Researcher: The target is an ABM domain-containing protein from Oceanospirillaceae, and the stretch modelled may be one domain of it. The binder is an antibody Fv, one heavy and one light variable domain.
Target sequence: MIRVLIERNIMDGLEDIYEESVRNILQSAIQAPGFLAGESMKDASNPLRRLTLSKWRSIQDWNNWNNSNQRTELMYKIDPMLSEPEKITILEHA
Starting heavy and light chains: VH: EVKLEESGGGLVQPGGSMKLSCAASGFTFSERRMDWVRQSPEKGLEWVAEILYKGNNYAIHYAESVKGRFTVSRDDSKSSVYLQMNSLRAEDTGIYYCSGGNSEYWGQGTLVTVSA VL: QVVLTQSPGIMSASPGEKVTITCSASSSVDFMYWFQQKPGTSPKLWIYSTSKLASGVPARFRGSGSGTSYSLTISRMEAEDAATYYCQQLFYPPQTFGGGTKLEIK

Modelled complex:
């Protein structure tokens, strides 16, 4: 069992369309094999900094989702909203 | 400082082939989408092809006008993107730009002339 | 694909004049990018995400719009602003550019 932290920095003025787009990605991820939980959050002191934390049965299930055509199509719209590339961190229990 | 440098342009006959190269520096190349954009007096700026990066599964798209004739590729170890152009036509004549990072970075362009 | 139509194709303005260049999309896009290009040089990103000025762009430039209608405005024309301006959408494949607007100084 793993957690995946995704950190994004969005451009000013894009908050509403970003939030809609992230909801769409999470709704799609819910149906992916091995998805357990997910939430989207914003940094309270920097609202342009956005985080998604998800929980997956295995790293292979995450990799299958991350490489899927469905995620690729949804991320095509998000990528131009970012001021820098997203940062993905895979976390395991210590 | 970001730098994109195109090369490989020149004169070619209709039906011929040519490969363009773009060498990049000054940014994390492997994390940025790359594009080819061409320009002619008749059509202005025309997007030609894109190749995304690992985060988007290296997805590739082509303009309808070049699909089946052009092939875009990248080599992240050389910080380079390439455009193989086959079955060239007179209407492919133009200045070819390498562009990256959602059109943030542009090279100086390389001229391709397709003429009998 | 999304067709971007710029208007006017060419225009002239005197120093100090307000200039407005429009870009109409054949279907709704979320944001617009704008480029400035002078003869013999590469296009430069000028305005991104509809309204954000790229680094080094003078504050007299403004981008605005939503849906299918976008514009680039210069509050007071200066001689250095004479150039061709292109709009671009890159959110809906395939990417497309407008036909350009050539802006001349009188």
What does the site look like?

Modeller: It combines helices and loops. Greasy target residues such as Met11, Leu14, Ile17, Pro80 and Met81 lie among acidic ones, including Asp12, Glu20, Glu73 and Asp79. Tyr76 and Lys77 add an aromatic ring and a positive charge. Everything we say about structure or binding here is computed, not observed in an experiment. Residue numbers simply count along each chain, so they are not a standard antibody scheme.

Researcher: Start with heavy Asn57, in CDR-H2. The first variant is heavy N57Q, which keeps the amide but lengthens the side chain. How does it fare?

Modeller: It is predicted to weaken binding, so the starting design remains the parent. In the parent, the Asn57 side chain hydrogen-bonds to the backbone of target Asn66 and Asn67 and also bonds to Thr72. With Gln57 the complex isn't placed confidently, so its new contacts can't be read. The longer side chain may simply fit less well here.

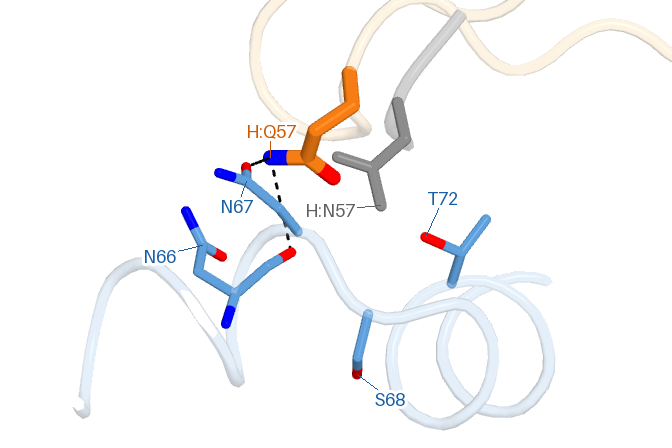
Heavy N57Q in close-up: old side chain gray, new one orange, and target residues Asn66, Asn67, Ser68 and Thr72 blue. Dashes in these pictures mark polar contacts in a single prediction; a bond that most other predictions lack is treated as absent in the text.

Researcher: The next variant, heavy N57D, keeps the size at that position but swaps the neutral amide for a negative charge. What happens?

Modeller: Predicted affinity decreases sharply, and the parent is unchanged. Again Asn57's bonds to the Asn66 and Asn67 backbone and to Thr72 are what is at stake, and again there is no reliable placement to show what replaces them. A plausible reason is that a charged acid can't stand in for the neutral amide in that bonding network.

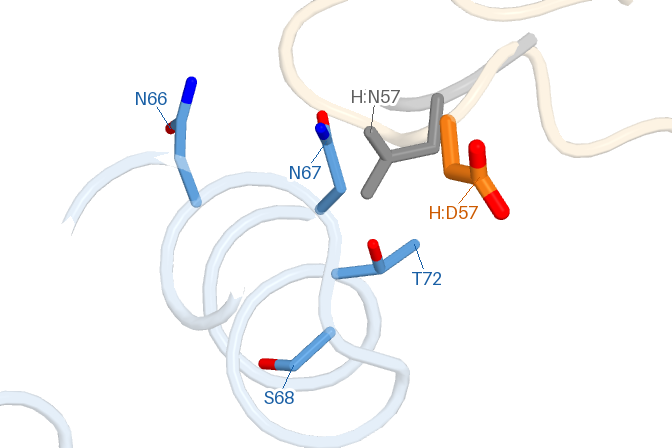
Heavy N57D in close-up, with target residues Asn66, Asn67, Ser68 and Thr72.

Researcher: And heavy N57L, which puts a greasy side chain in the same place?

Modeller: It ranks much lower than the parent, which stays as it is. Leucine's side chain can't form hydrogen bonds, so the polar links to Asn66, Asn67 and Thr72 have no substitute. That is the likely cause, though the model is too unsure of this complex to show Leu57's surroundings.

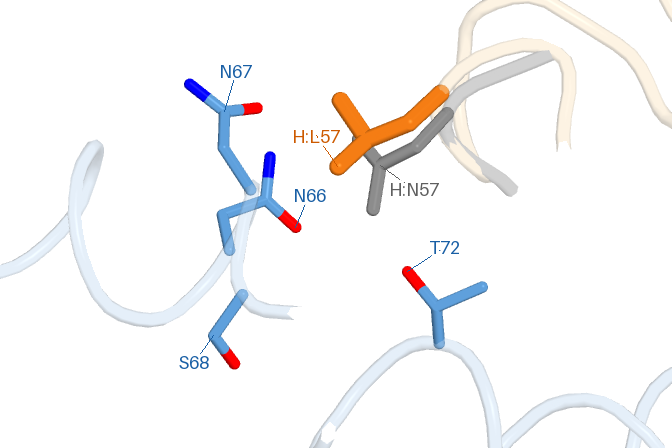
Heavy N57L in close-up, with target residues Asn66, Asn67, Ser68 and Thr72.

Researcher: Now the light chain. Phe31 is in CDR-L1, and the edit is light F31V, a much smaller hydrophobic side chain.

Modeller: This variant is superior by the score and becomes the parent. Phe31 lies against target Leu14 and Ile17, while Val31 keeps only Leu14. Elsewhere, the side chain of heavy Asn102 gains hydrogen bonds to the backbone of Pro80 and Leu82, and that of light Ser49 gains one to the backbone of Asp12. Heavy Arg33 loses its packing on Tyr76. Perhaps the smaller side chain lets the neighbouring parts of the binder settle better.

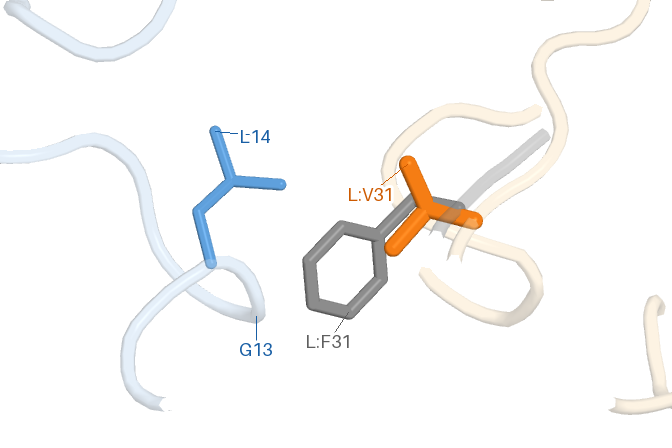
Light F31V in close-up, the old binder laid onto the new pose, with target residues Gly13 and Leu14.

Researcher: Next door is light Met32, also in CDR-L1. What does light M32I do, trading one hydrophobic residue for another?

Modeller: Almost nothing: predicted affinity is about level with the parent, so the edit isn't carried forward. Neither Met32 nor Ile32 makes a steady contact with the target, which fits the flat result.

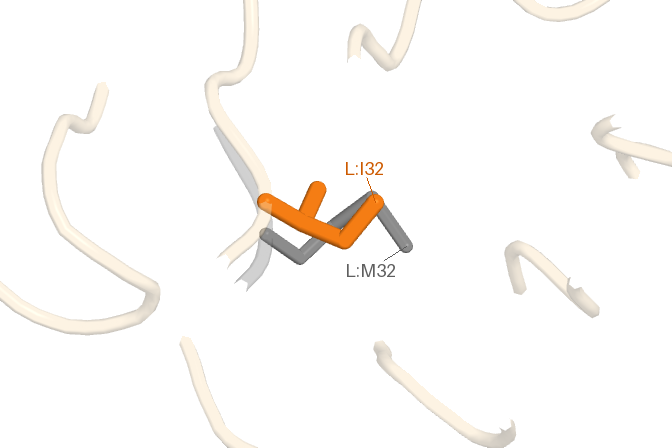
Light M32I in close-up; no target residue is close enough to be drawn.

Researcher: Back to the heavy chain, at Arg33 in CDR-H1. The variant is heavy R33L, which removes a positive charge.

Modeller: It is inferior to the parent by the score, and Arg33 stays. In this parent, Arg33 has only marginal contact with Tyr76, Asp79 and Pro80. Leu33 packs on Pro80, and heavy Asn56 picks up a hydrogen bond to Asp79. Those gains don't pay off in the prediction, possibly because a positive charge is useful close to the acidic Asp79.

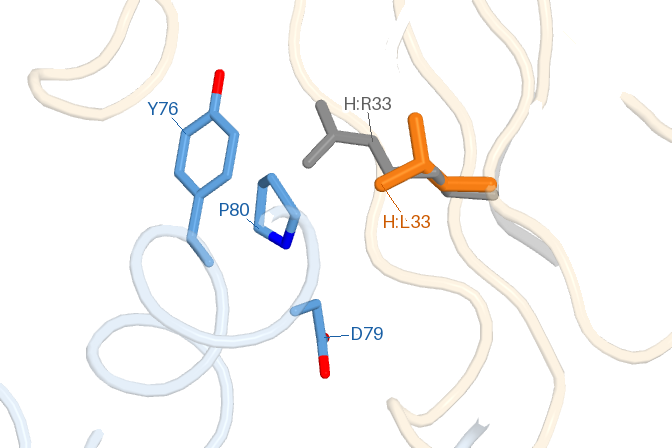
Heavy R33L in close-up, with target residues Tyr76, Asp79 and Pro80.

Researcher: Light Tyr48 is a framework residue beside CDR-L2. How does light Y48R compare, with a long, positively charged side chain in place of the aromatic one?

Modeller: It is predicted to strengthen binding by a wide margin, and Arg48 joins Val31 in the parent. Both Tyr48 and Arg48 pack on target Met11. Light Ser49 now packs on Leu14 but loses its bond to the Asp12 backbone, and heavy Asn102 loses its bonds to the backbone of Pro80 and Leu82. That tally doesn't explain so large a gain. Arginine's charge near the acidic Asp12 may contribute, although no salt bridge between them is predicted.

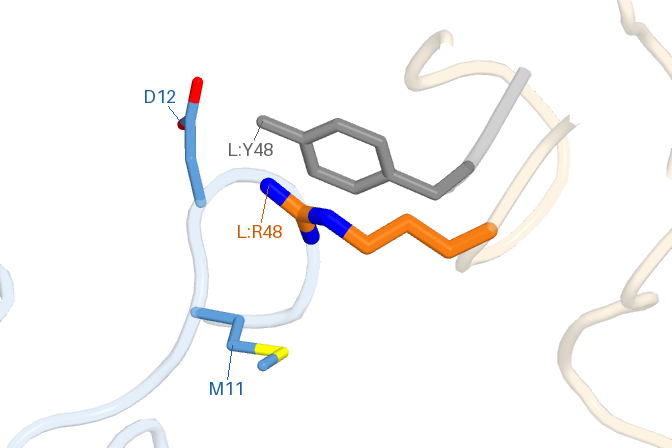
Light Y48R in close-up, with target residues Met11 and Asp12.

Researcher: Heavy Asn56 sits in CDR-H2, one position before Asn57. What about heavy N56L, polar to greasy?

Modeller: It ranks about equal with the parent, so Asn56 stays. Asn56 only grazes Thr72, Met75 and Asp79, whereas Leu56 packs firmly on Met75 and Asp79. Heavy Tyr53 also gains packing on Pro85, and light Phe91 on Leu14, but light Tyr92 loses its hydrogen bond to Lys77. The gains and the loss may offset each other.

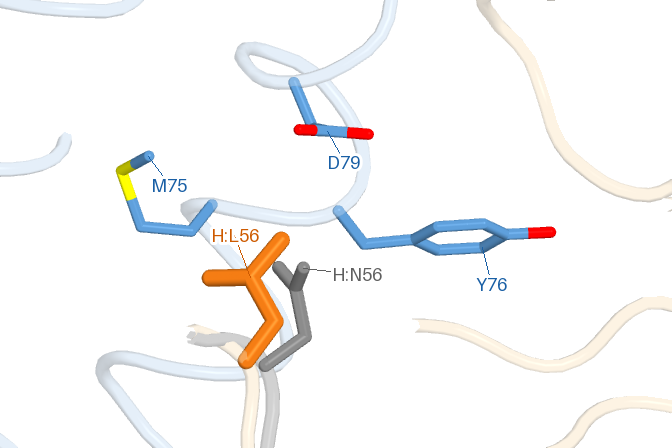
Heavy N56L in close-up, with target residues Met75, Tyr76 and Asp79.

Researcher: Also in CDR-H2, heavy Y53D replaces a large aromatic residue with a small acid.

Modeller: Predicted affinity decreases, and Tyr53 is kept. Tyr53 both packs on Asp79 and hydrogen-bonds to it. Asp53 has no steady contact with the target at all. Two negative charges repel, which probably makes aspartate a poor partner for Asp79.

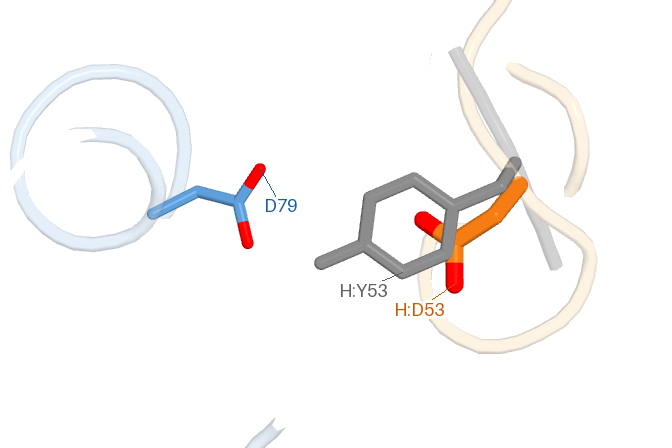
Heavy Y53D in close-up, with target residue Asp79.

Researcher: Heavy Glu50, at the start of CDR-H2, touches Tyr76. The variant is heavy E50S, smaller and uncharged.

Modeller: It ranks higher, and Ser50 enters the parent alongside Val31 and Arg48. Ser50 still hydrogen-bonds to Tyr76 and packs on it, as Glu50 does. Around it, heavy His61 gains a hydrogen bond to Glu73, Leu52 packs on Asp79 and Tyr53 packs on Pro85. On the light chain, Asp30 loses its salt bridge with Lys77, Ser49 its packing on Leu14 and Phe91 its packing on Lys77. Removing a negative charge from a region with acidic target residues is a reasonable explanation.

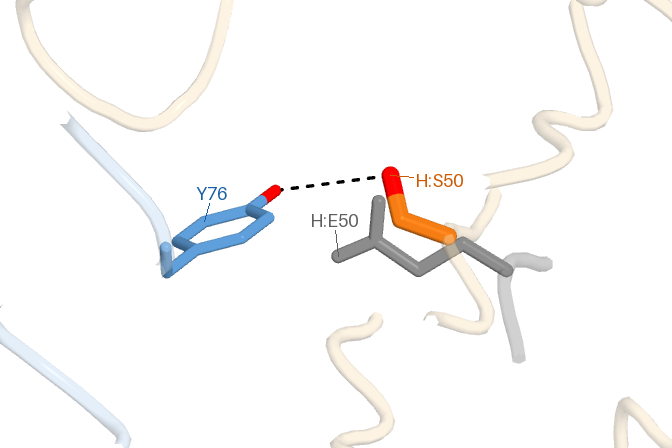
Heavy E50S in close-up, with target residue Tyr76.

Researcher: Light Phe91 is in CDR-L3. What if it becomes leucine, light F91L?

Modeller: The prediction is much weaker binding, so Phe91 remains. Phe91 packs on four target residues: Leu14, Ile17, Pro80 and Met81. Leu91 keeps only Met81. Heavy Asn102 also loses its bond to the Pro80 backbone, and heavy Leu52 its packing on Asp79. Leucine is hydrophobic too, but it is smaller and lacks the aromatic ring, so it probably fills this greasy patch less completely.

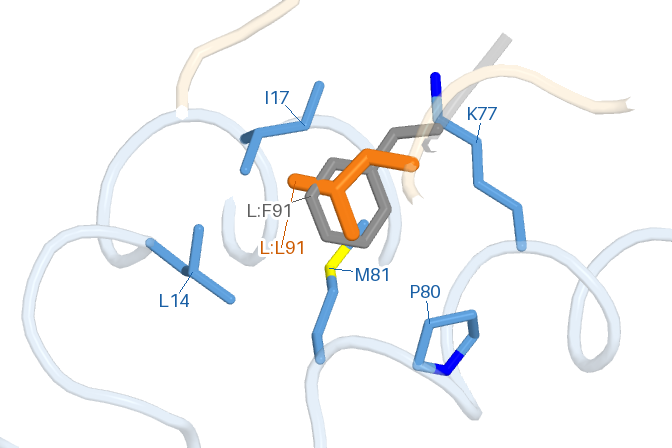
Light F91L in close-up, with target residues Leu14, Ile17, Lys77, Pro80 and Met81.

Researcher: Then the opposite change in size, light F91W, which keeps an aromatic side chain but makes it bulkier.

Modeller: This one is also far inferior by the score, and the parent doesn't change. Trp91 touches the same four residues as Phe91, and the only listed loss is light Arg48's packing on Met11. The contacts don't account for such a large drop. Tryptophan's extra bulk may strain the fit.

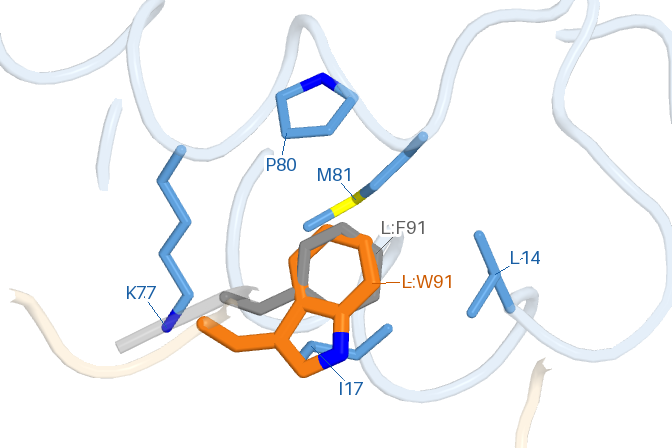
Light F91W in close-up, with target residues Leu14, Ile17, Lys77, Pro80 and Met81.

Researcher: Heavy N57Q can be tried again, now that the parent carries light Val31, light Arg48 and heavy Ser50. Does the background matter?

Modeller: It seems to: here the variant ranks about level with the parent, and Asn57 stays. Asn57 now bonds to the Asn66 backbone and to Thr72. Gln57 instead hydrogen-bonds to Asn67 and packs on it. One polar arrangement appears to replace another, though which of the three earlier edits makes glutamine tolerable can't be told.

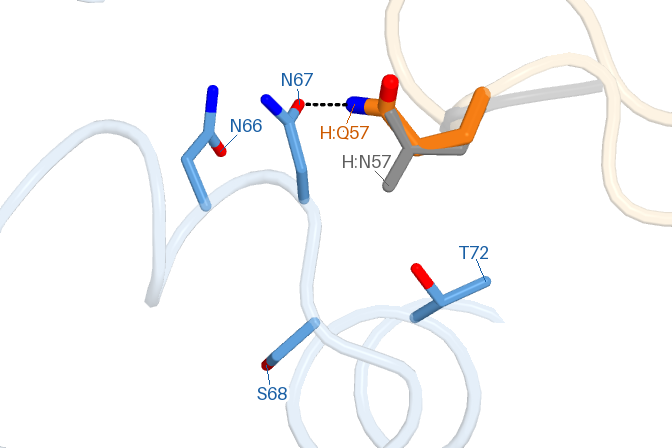
Heavy N57Q in close-up in the newer parent, with target residues Asn66, Asn67, Ser68 and Thr72.

Researcher: Heavy Arg33 again, this time as heavy R33Y, an aromatic side chain with no charge.

Modeller: It is predicted to weaken binding, so Arg33 is retained. Arg33 packs on Tyr76, but Tyr33 moves to Pro80, as Leu33 does. Heavy Ser50 loses both its hydrogen bond to Tyr76 and its packing there, while light Tyr92 gains packing on Ile17. Loss of the positive charge near Asp79 could again be the reason, since it applies to both replacements.

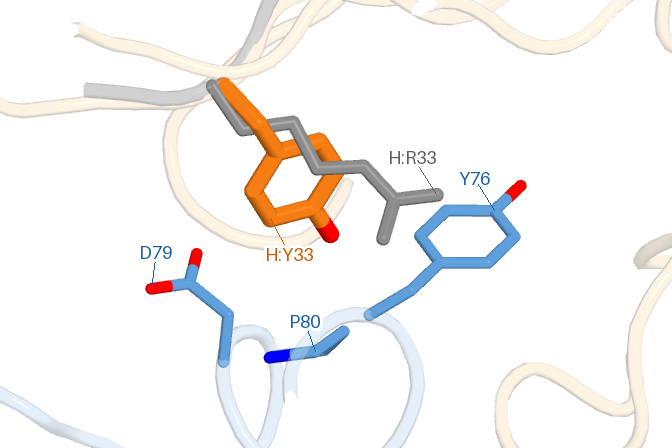
Heavy R33Y in close-up, with target residues Tyr76, Asp79 and Pro80.

Researcher: Heavy Asn102 is in CDR-H3. How does heavy N102E do, with an acid in place of the amide?

Modeller: Predicted affinity falls, and Asn102 stays in the parent. Its side chain hydrogen-bonds to the backbone of Pro80 and Leu82 and packs on Pro80. Glu102 keeps the packing but loses both bonds, and its negative charge lies close to that of Asp79. Repulsion between them is a likely cost, which light Tyr92's new packing on Ile17 doesn't offset.

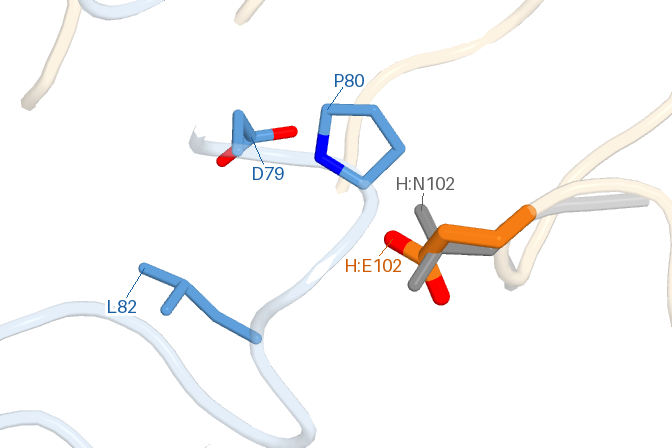
Heavy N102E in close-up, with target residues Asp79, Pro80 and Leu82.

Researcher: At light Phe91, the next variant is light F91K, a long side chain with a positive charge.

Modeller: It ranks far below the parent, and Phe91 stays. The model can't settle on a placement, so Lys91's contacts are unknown. What is put at risk is the packing on Leu14, Ile17, Pro80 and Met81, and a charged side chain is expected to suit such greasy surroundings badly.

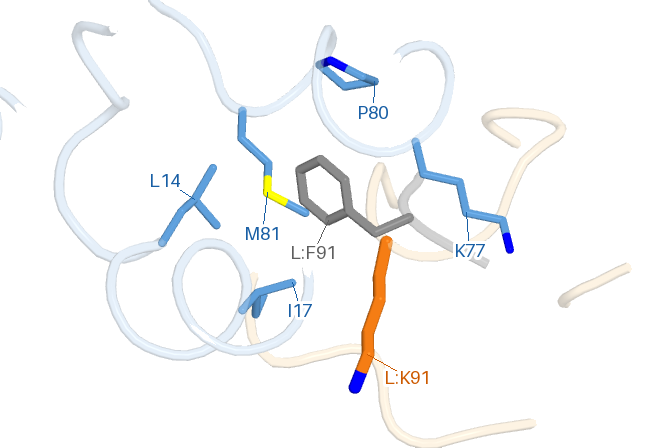
Light F91K in close-up, with target residues Leu14, Ile17, Lys77, Pro80 and Met81.

Researcher: Light V31F puts the original phenylalanine back into the current parent. Does it still matter which one is there?

Modeller: Very much: predicted affinity drops steeply, and Val31 is kept. Phe31 actually touches more of the target, packing on Gly13, Leu14 and Ile17 where Val31 has only Leu14. Heavy Arg33 even gains a salt bridge with Asp79. Against that, light Arg48 loses its hydrogen bond to the Asp12 backbone, and heavy Tyr53 its packing on Asp79. The larger side chain may disturb its neighbours more than its own contacts repay.

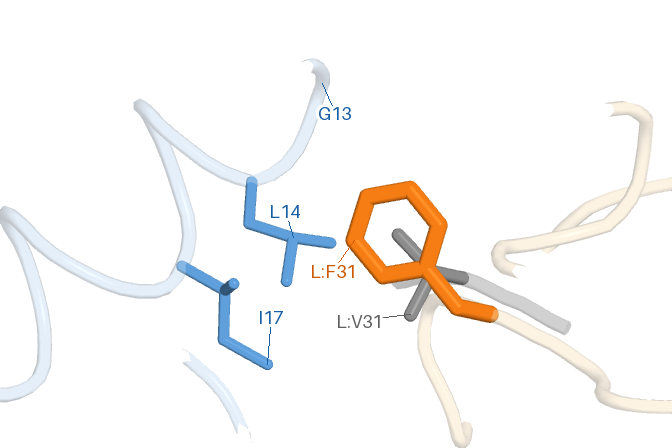
Light V31F in close-up, with target residues Gly13, Leu14 and Ile17.

Researcher: Heavy N56L returns too, with heavy Ser50 now in the parent. What is the result?

Modeller: This time it is superior by the score, and Leu56 is carried forward. Asn56 only brushes Thr72, Met75 and Tyr76, while Leu56 packs on Met75 and Asp79. Heavy Leu52 gives up its packing on Asp79. A greasy side chain suits Met75, but the same contacts bring no gain when Glu50 is present. The benefit therefore seems to depend on Ser50, for reasons the contacts don't show.

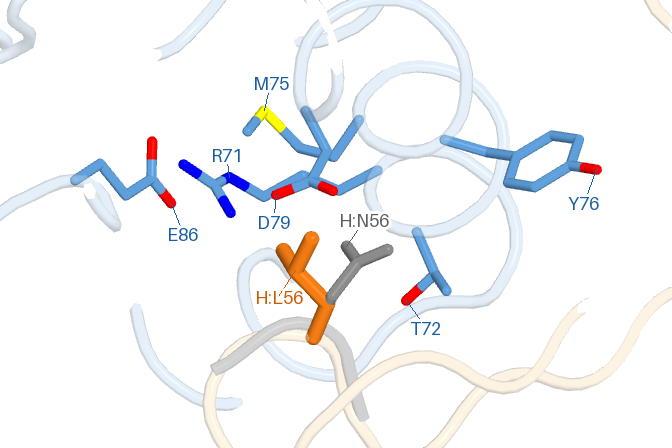
Heavy N56L in close-up in the newer parent, with target residues Arg71, Thr72, Met75, Tyr76, Asp79 and Glu86.

Researcher: So which design ranks highest overall?

Modeller: The last one, carrying light F31V, light Y48R, heavy E50S and heavy N56L. It is predicted to bind far more strongly than the starting design, and its modelled interface is confident.
Final heavy and light chains: VH: EVKLEESGGGLVQPGGSMKLSCAASGFTFSERRMDWVRQSPEKGLEWVASILYKGLNYAIHYAESVKGRFTVSRDDSKSSVYLQMNSLRAEDTGIYYCSGGNSEYWGQGTLVTVSA VL: QVVLTQSPGIMSASPGEKVTITCSASSSVDVMYWFQQKPGTSPKLWIRSTSKLASGVPARFRGSGSGTSYSLTISRMEAEDAATYYCQQLFYPPQTFGGGTKLEIK

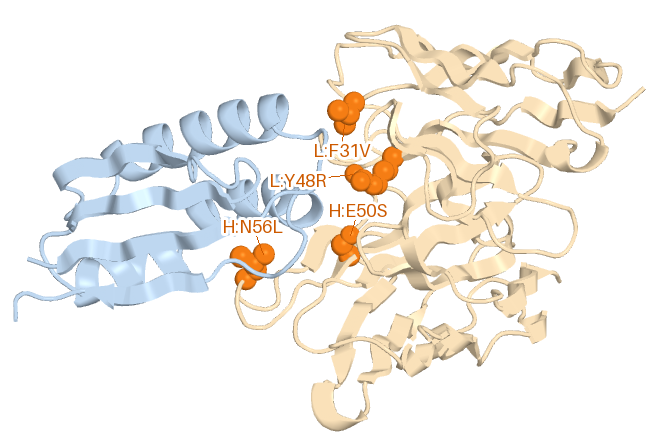
The whole final complex, with the target pale blue, the binder pale orange, and the side chains that differ from the start shown as orange spheres.

Researcher: What does this target want from a binder?

Modeller: On the light chain, the predictions favor phenylalanine at 91, against Leu14, Ile17, Pro80 and Met81; leucine, tryptophan and lysine all rank far lower. Position 31 favors the small valine over phenylalanine, a preference seen in both directions. Position 48 favors arginine over tyrosine, near Met11 and Asp12, though no other residue is tried there. Position 32 makes no steady contact, and isoleucine does as well as methionine.

On the heavy chain, arginine is favored at 33 over leucine or tyrosine, and tyrosine at 53 over aspartate, next to Asp79. Position 50 favors serine over glutamate, facing Tyr76. Position 102 favors asparagine, which can bond to the target's backbone around Pro80. Asparagine also suits 57, near Asn66 and Thr72. Glutamine matches it only in the later parent, while aspartate and leucine are tried only in the original one, where both do badly. Leucine at 56 helps against Met75, but only once Ser50 is in place.

What to avoid is mainly added negative charge near Asp79, as at heavy 53 and 102, and any change to the aromatic side chain at light 91. Contact lists alone are a weak guide too: light Trp91 keeps its contacts and light Phe31 adds some, yet both are predicted to bind much less well.